Researcher: An arginine sits on a strand of the target, between the site's nonpolar residues and its charged helices. The target is a tRNA adenosine deaminase from the Terrabacteria group, possibly just one domain, and the design is a 73-residue minibinder.

Target: MLAAPGLPCGAGDDARRPRADGYDRPMNYELYMGEALAEAKTAISRGERPHAAVAVMDEAMVARGHERVAETNDPTAHAVIQALREAARRLGTARLQNVTIFATVEPCSMCVGAMLSSDVEALVYAAPDRREGAAGGAVQLADHAGLDRRLKVVSGIRRDEAEELLEAMLAR

Starting binder: SRRERKLRALEEEWRQAKQGFRDHQAFLDEFIEIHSGDPNGAGRVMRAEIAMEVLRESLGDRKEVFLQNKAAL

A model of the two together, with the target as the first chain:
Amino acid sequence: MLAAPGLPCGAGDDARRPRADGYDRPMNYELYMGEALAEAKTAISRGERPHAAVAVMDEAMVARGHERVAETNDPTAHAVIQALREAARRLGTARLQNVTIFATVEPCSMCVGAMLSSDVEALVYAAPDRREGAAGGAVQLADHAGLDRRLKVVSGIRRDEAEELLEAMLAR
Amino acid sequence: SRRERKLRALEEEWRQAKQGFRDHQAFLDEFIEIHSGDPNGAGRVMRAEIAMEVLRESLGDRKEVFLQNKAAL
Repeated sequence: MLAAPGLPCGAGDDARRPRADGYDRPMNYELYMGEALAEAKTAISRGERPHAAVAVMDEAMVARGHERVAETNDPTAHAVIQALREAARRLGTARLQNVTIFATVEPCSMCVGAMLSSDVEALVYAAPDRREGAAGGAVQLADHAGLDRRLKVVSGIRRDEAEELLEAMLAR
Repeated sequence: SRRERKLRALEEEWRQAKQGFRDHQAFLDEFIEIHSGDPNGAGRVMRAEIAMEVLRESLGDRKEVFLQNKAAL
């Protein structure tokens, strides 16, 4: 039986080796955040902020997206929105049950709301956003008593790398 | 020189991206083969085929970034 991409824990291309030892049944957060970080670098090359996200279902990355606000003049074209739309399109469904979103920067309230509305199971993010983050930074909407839906949150995965991209963008 | 170090880093990053793609593609190919024989595996195969397409597009974008950054040195 093949192990999930990115198992075992840790470095580089471990998920791609056909080995049983060290493979982890939980999703390999480091691998998929790596894909999101690569997408953030593409965003920078296209004149956007380094905000990117990927969507993963059943150990398959089914969508990726980055911020396209400057390109499209659409103030809602955030990385998470782009990834959700692409995942829904590719999967042929408006309900994204069992999907985990990996985001390079903590999503804002609009994006957390969109994930809740889409039935997304979990969010993994790298860099916190104390100004606009809505998954524990500025506010917490992912697990709010007044809402029926919940979004599991894992924070800080590859945070230093995400912060380096943000800092490099500001130094331009 | 500083430009030489930057070029080596860019080329190593691109080499690693290509290798990661090949490894992930091999995993997905084997995953598809295994689950294609399973009567209940159609959804897993569909998602793995989607993932293959997403990976190819990502590699294309990474190549574009590499070539742009290299040209800027």

How should I read the comparisons?

Modeller: The structures are computed, and every statement about binding is a prediction from a modelled interface, not a measurement. Each variant is compared with the parent sequence, the best design up to that point.

Researcher: What does p.Glu30Ser do in the binder's first helix?

Modeller: Predicted binding is essentially unchanged, so the parent sequence stays. Glu30 rests against target Leu2, whereas serine makes no lasting contact. That contact with the target's N-terminus appears dispensable.

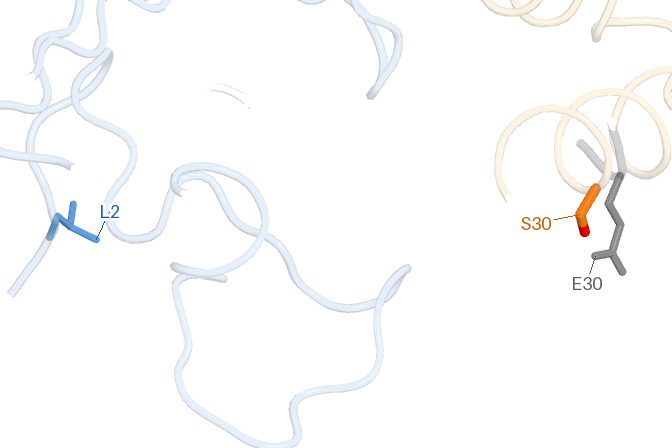
p.Glu30Ser beside target Leu2, with the old side chain gray, the new one orange and target residues blue. The close-ups each come from a single predicted structure, whose polar contacts are dashed; a bond that most other predictions lack is treated as absent in the text.

Researcher: And p.Gly20Ser + p.Asp23Glu, in the same helix?

Modeller: The pair is predicted to bind far worse and is dropped. Neither position touches the target steadily, before or after, yet the binder shifts and its His24 gains a contact with target Ala4. The contacts don't explain the loss.

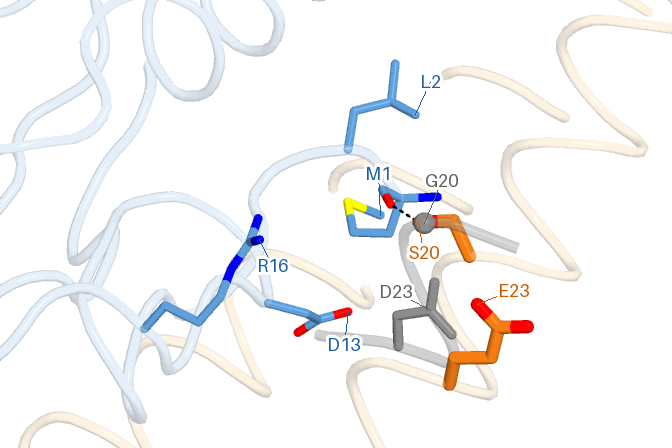
p.Gly20Ser + p.Asp23Glu with target Met1, Leu2, Asp13 and Arg16.

Researcher: What about p.Arg62Gln, in the second helix?

Modeller: Predicted binding is improved, and this becomes the parent sequence. Glutamine keeps the arginine's packing against target Ala38 but gives up its salt bridge to target Glu35, which now accepts a hydrogen bond from binder Ser58. A shorter, neutral side chain may leave Glu35 free for that partner.

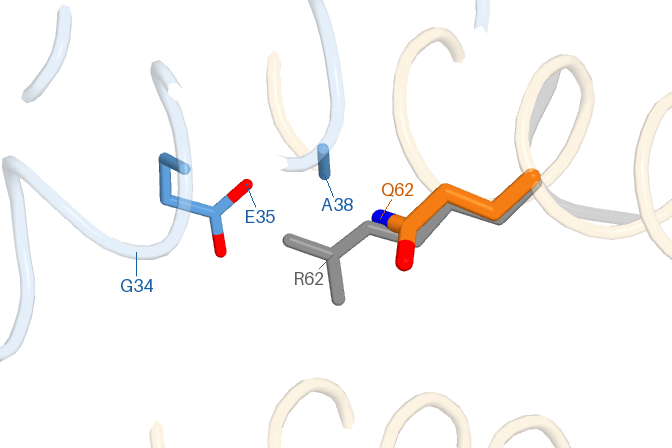
p.Arg62Gln with target Gly34, Glu35 and Ala38.

Researcher: How does p.Glu57Trp fare in that helix?

Modeller: It scores far below the parent sequence. Tryptophan retains the backbone hydrogen bond with target Arg64 but cannot replace the glutamate's salt bridge to target Arg90. The bond from binder Ser58 to target Glu35 also goes. Bulk seems a poor substitute for negative charge here.

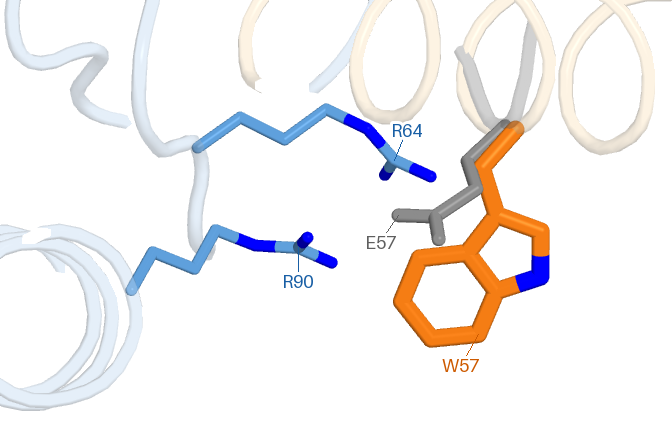
p.Glu57Trp with target Arg64 and Arg90.

Researcher: What happens with p.Ala51Leu + p.Glu57Ile?

Modeller: This variant is expected to be a much weaker binder, with no reliable placement on the target. In the parent sequence, Ala51 lies against target Ala60 and Met61, and Glu57 pairs with target Arg90. Crowding at the first position or lost charge at the second could be responsible.

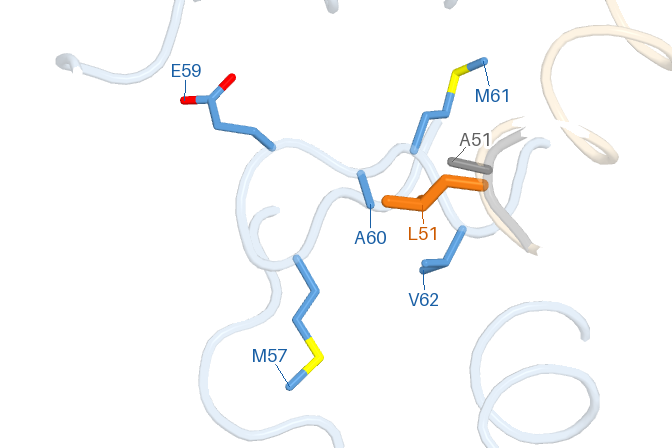
p.Ala51Leu, from the variant overlaid on the parent pose, with target Met57, Glu59, Ala60, Met61 and Val62.

Researcher: And p.Val54Thr, midway along the second helix?

Modeller: Predicted binding is sharply reduced. Val54 nestles among target Met61, Val62, Ala63, Arg64 and Arg90. Threonine has a similar shape and hydrogen-bonds to Arg90 and the Met61 backbone, but no longer packs against Val62 or Arg90. Those bonds probably fail to repay the cost of burying a hydroxyl in place of a methyl group.

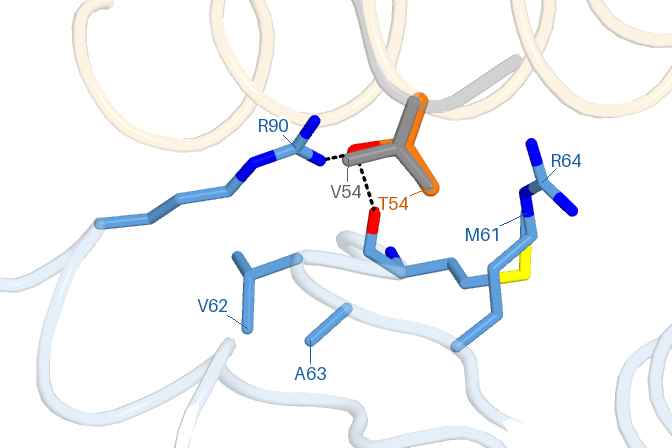
p.Val54Thr with target Met61, Val62, Ala63, Arg64 and Arg90.

Researcher: What comes of p.Arg47Val + p.Glu57Pro?

Modeller: It is predicted to bind worse and isn't kept. Valine still touches target Met57 but loses the arginine's reach to target Leu91 and Asp58, although binder Ile50 picks up Leu91. Proline keeps the backbone bond with target Arg64 and loses the Arg90 salt bridge, and binder Ser58 lets go of target Glu35. Proline may also strain the helix, but the two mutations' effects can't be separated.

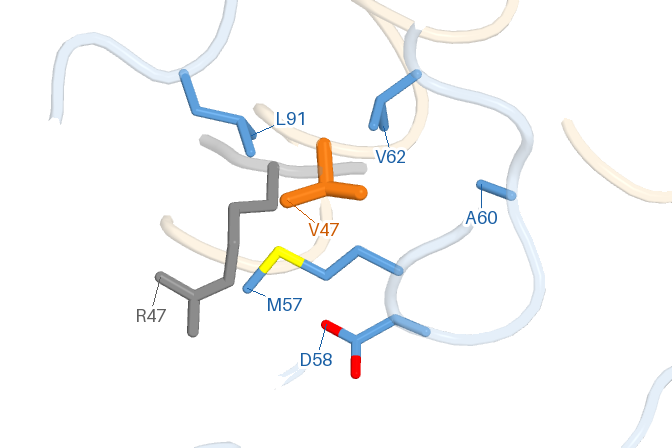
p.Arg47Val with target Met57, Asp58, Ala60, Val62 and Leu91.

Researcher: What about p.Phe31Lys + p.Ala48Ser, one in each helix?

Modeller: This scores above the parent sequence and replaces it. Phe31 leans on target Pro18, while lysine instead hydrogen-bonds to the backbone of target Asp58 and Glu59. Position 48 only grazes target Ala60 with either side chain. A long, positive side chain suits that acidic loop, which makes lysine a plausible cause, though neither mutation is tested alone.

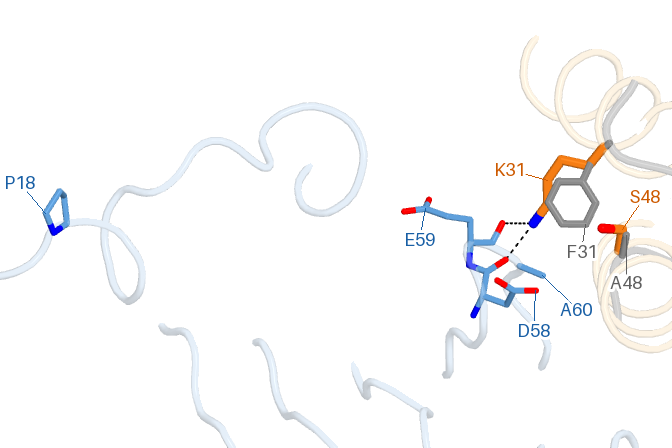
p.Phe31Lys + p.Ala48Ser with target Pro18, Asp58, Glu59 and Ala60.

Researcher: And p.Leu28Gly + p.Arg47Lys?

Modeller: Predicted binding is greatly reduced, and the pose becomes uncertain. Leu28 just brushes target Glu59, while Arg47 packs against target Met57 and Leu91 and pairs with Asp58. Lysine preserves the charge but might pack less well, and glycine could loosen the first helix. Either might account for the drop.

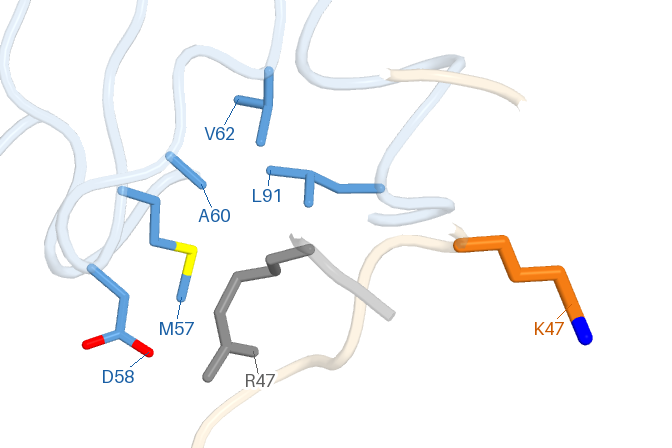
p.Arg47Lys, from the variant overlaid on the parent pose, with target Met57, Asp58, Ala60, Val62 and Leu91.

Researcher: How does p.Val54Ala compare?

Modeller: It is predicted to bind far worse, with no dependable docked position. Alanine lacks the two methyl groups that valine sets against the target strand from Met61 to Arg64. Together with the threonine result, this suggests the spot needs both nonpolar character and enough volume.

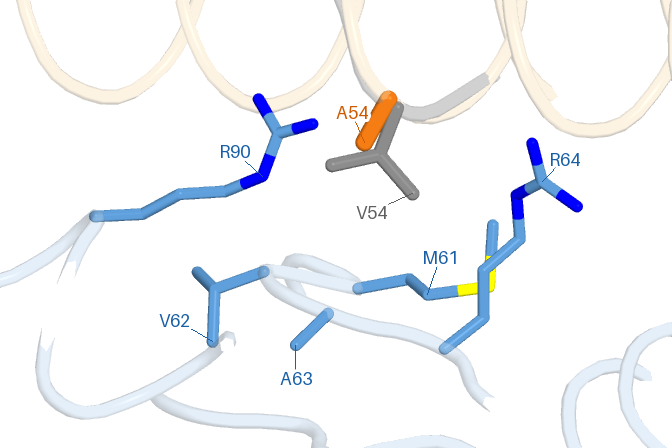
p.Val54Ala overlaid on the parent pose, with target Met61, Val62, Ala63, Arg64 and Arg90.

Researcher: What does p.Ala51Ile do?

Modeller: It scores well below the parent sequence and finds no convincing pose. Alanine's single methyl fits against target Ala60 and Met61, where a branched side chain probably holds the helix off the strand. That also fits the earlier variant containing leucine here.

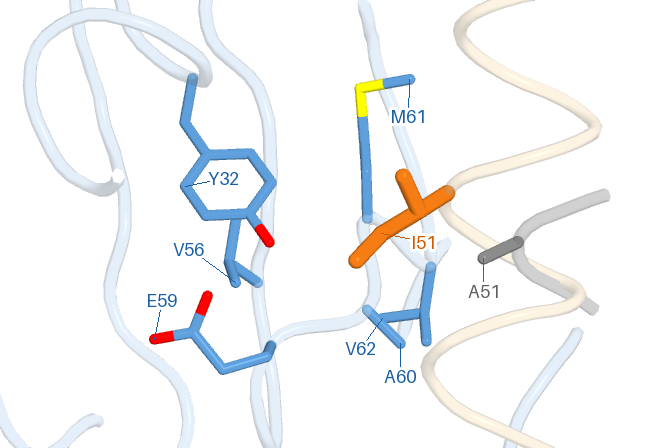
p.Ala51Ile overlaid on the parent pose, with target Tyr32, Val56, Glu59, Ala60, Met61 and Val62.

Researcher: And p.Glu13Arg, early in the first helix?

Modeller: The variant is expected to be a far weaker binder, and its placement is unresolved. Glu13 forms a salt bridge with target Lys41. Reversing the charge presumably turns that attraction into repulsion.

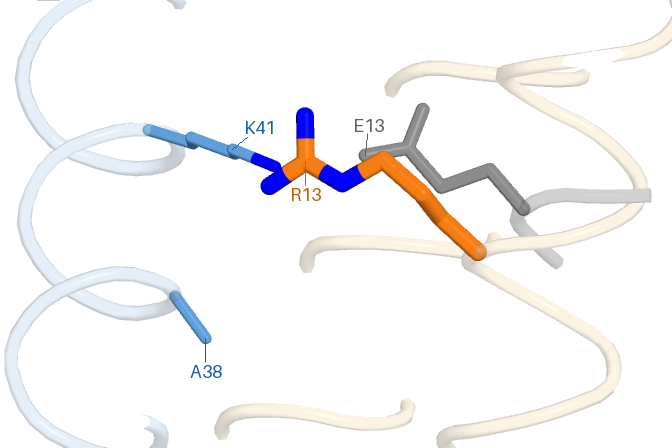
p.Glu13Arg overlaid on the parent pose, with target Ala38 and Lys41.

Researcher: What about p.Glu57Leu?

Modeller: Predicted binding is heavily reduced, with no trustworthy pose. Leucine suits a helix but cannot pair with target Arg90 as glutamate does. Since tryptophan also fares badly, the missing carboxylate is a likelier explanation than bulk alone.

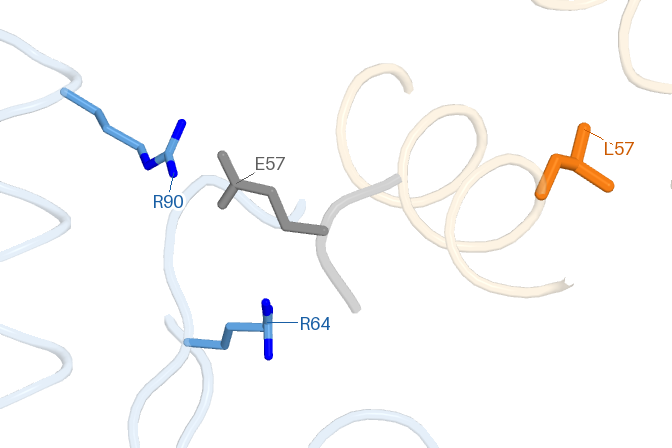
p.Glu57Leu overlaid on the parent pose, with target Arg64 and Arg90.

Researcher: And next door, p.Ser58Asp?

Modeller: It is predicted to bind much worse. Both side chains touch target Arg64, but serine donates a hydrogen bond to target Glu35, whereas aspartate brings negative charge close to Glu35 and Glu39. Binder Ala51 also loses target Met61, and binder Gln62 loses target Ala38, suggesting that repulsion unsettles the helix.

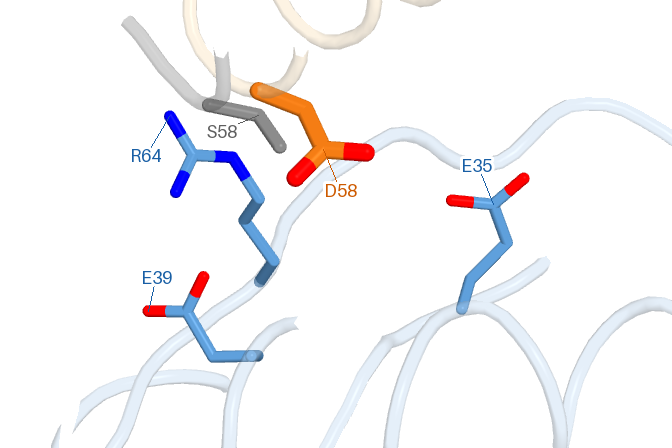
p.Ser58Asp with target Glu35, Glu39 and Arg64.

Researcher: What happens with p.His24Gln, in the first helix?

Modeller: It is expected to be a stronger binder and is carried forward as the parent sequence. Histidine and glutamine both rest on target Leu31. Elsewhere, binder Ile50 gains target Leu91 while binder Ala51 loses target Met61. The binder may settle a little differently, but these contacts offer no clear reason for the gain.

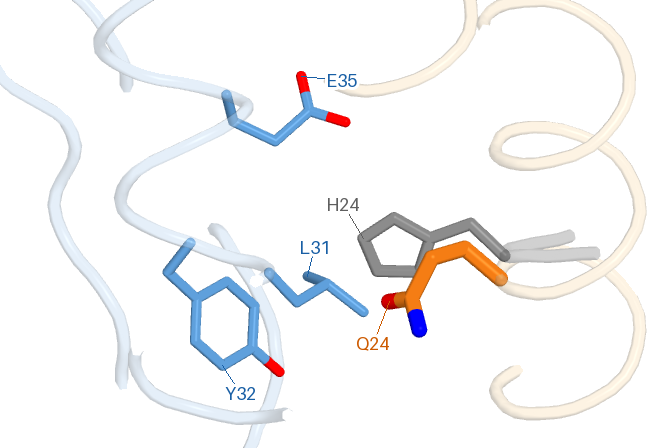
p.His24Gln with target Leu31, Tyr32 and Glu35.

Researcher: How about p.Glu57Pro + p.Asp61Ile?

Modeller: The pair scores far below the parent sequence, without a credible pose. It removes the acid that pairs with target Arg90 and the one that bridges target Arg46 and Arg64. Those losses, or proline's effect on the helix, could each contribute.

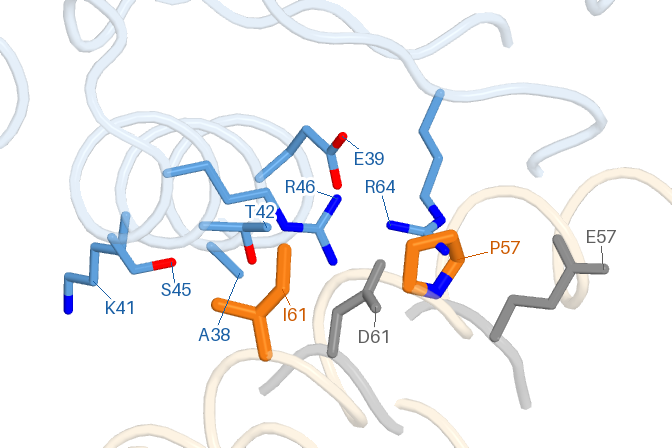
p.Glu57Pro + p.Asp61Ile overlaid on the parent pose, with target Ala38, Glu39, Lys41, Thr42, Ser45, Arg46 and Arg64.

Researcher: And p.Asp61Arg?

Modeller: Predicted binding is strongly reduced. Aspartate sits uncomfortably near target Glu39 but forms salt bridges with target Arg46 and Arg64. Arginine keeps the contact with target Thr42 and pairs with Glu39, yet now faces both arginines with a like charge. The basic residues apparently dominate this patch.

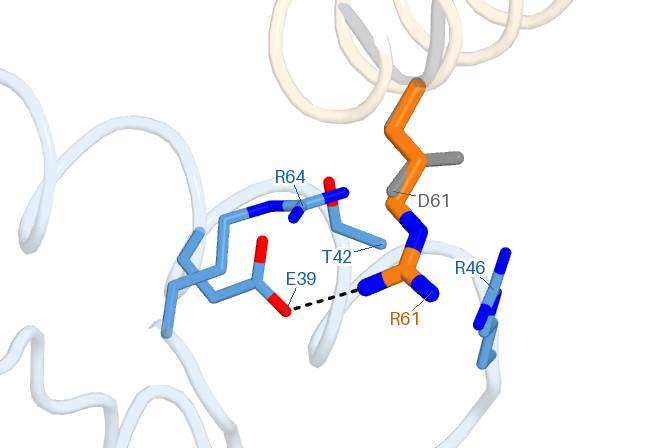
p.Asp61Arg with target Glu39, Thr42, Arg46 and Arg64.

Researcher: What does p.Arg47Tyr do?

Modeller: Predicted binding is about the same, and the parent sequence is retained. Tyrosine keeps the packing on target Met57 and Leu91 and touches Asp58 without a salt bridge. Binder Gln24 gains target Pro5 and a hydrogen bond to target Glu35, and binder Phe27 gains target Leu2. Reach may matter more than charge at position 47, though those gains could mask a loss.

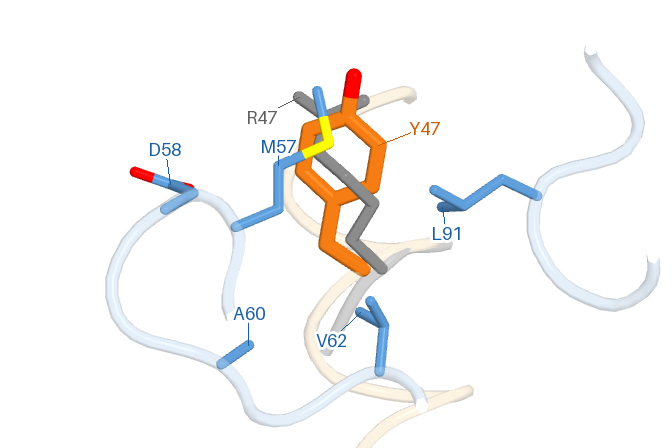
p.Arg47Tyr with target Met57, Asp58, Ala60, Val62 and Leu91.

Researcher: Which design comes out best overall?

Modeller: The one carrying p.His24Gln + p.Phe31Lys + p.Ala48Ser + p.Arg62Gln. It is predicted to bind far better than the starting design, with a confidently modelled interface.

Final binder: SRRERKLRALEEEWRQAKQGFRDQQAFLDEKIEIHSGDPNGAGRVMRSEIAMEVLRESLGDQKEVFLQNKAAL

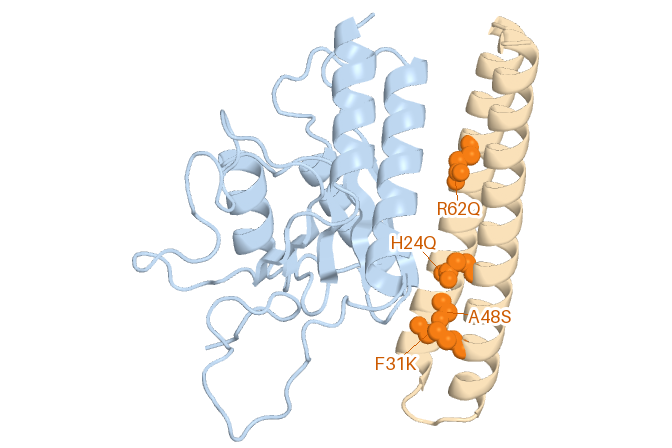
The final complex, with the target pale blue, the binder pale orange and side chains that differ from the start as orange spheres.

Researcher: So what does this target want from a binder?

Modeller: The predictions favor a helix laid along the target strand from Ala60 to Arg64, with a nonpolar valine at binder position 54 and a small alanine at 51. Binder Ile50 and Leu55 extend that packing, though neither is varied. Acids are favored around it: binder Glu57 for target Arg90, Asp61 for target Arg46 and Arg64, and Glu13 for target Lys41.

Near target Glu35, the preference is for neutral polar side chains, namely binder Ser58, Gln62 and Gln24. Binder position 47 accepts arginine or tyrosine, both of which reach target Met57 and Leu91. Lys31, introduced together with Ser48, appears to suit the target's Asp58 and Glu59 loop.

The predictions argue against extra bulk at binder position 51, a smaller or polar residue at 54, losing the acid at 57, negative charge at 58, and positive charge at 13 or 61.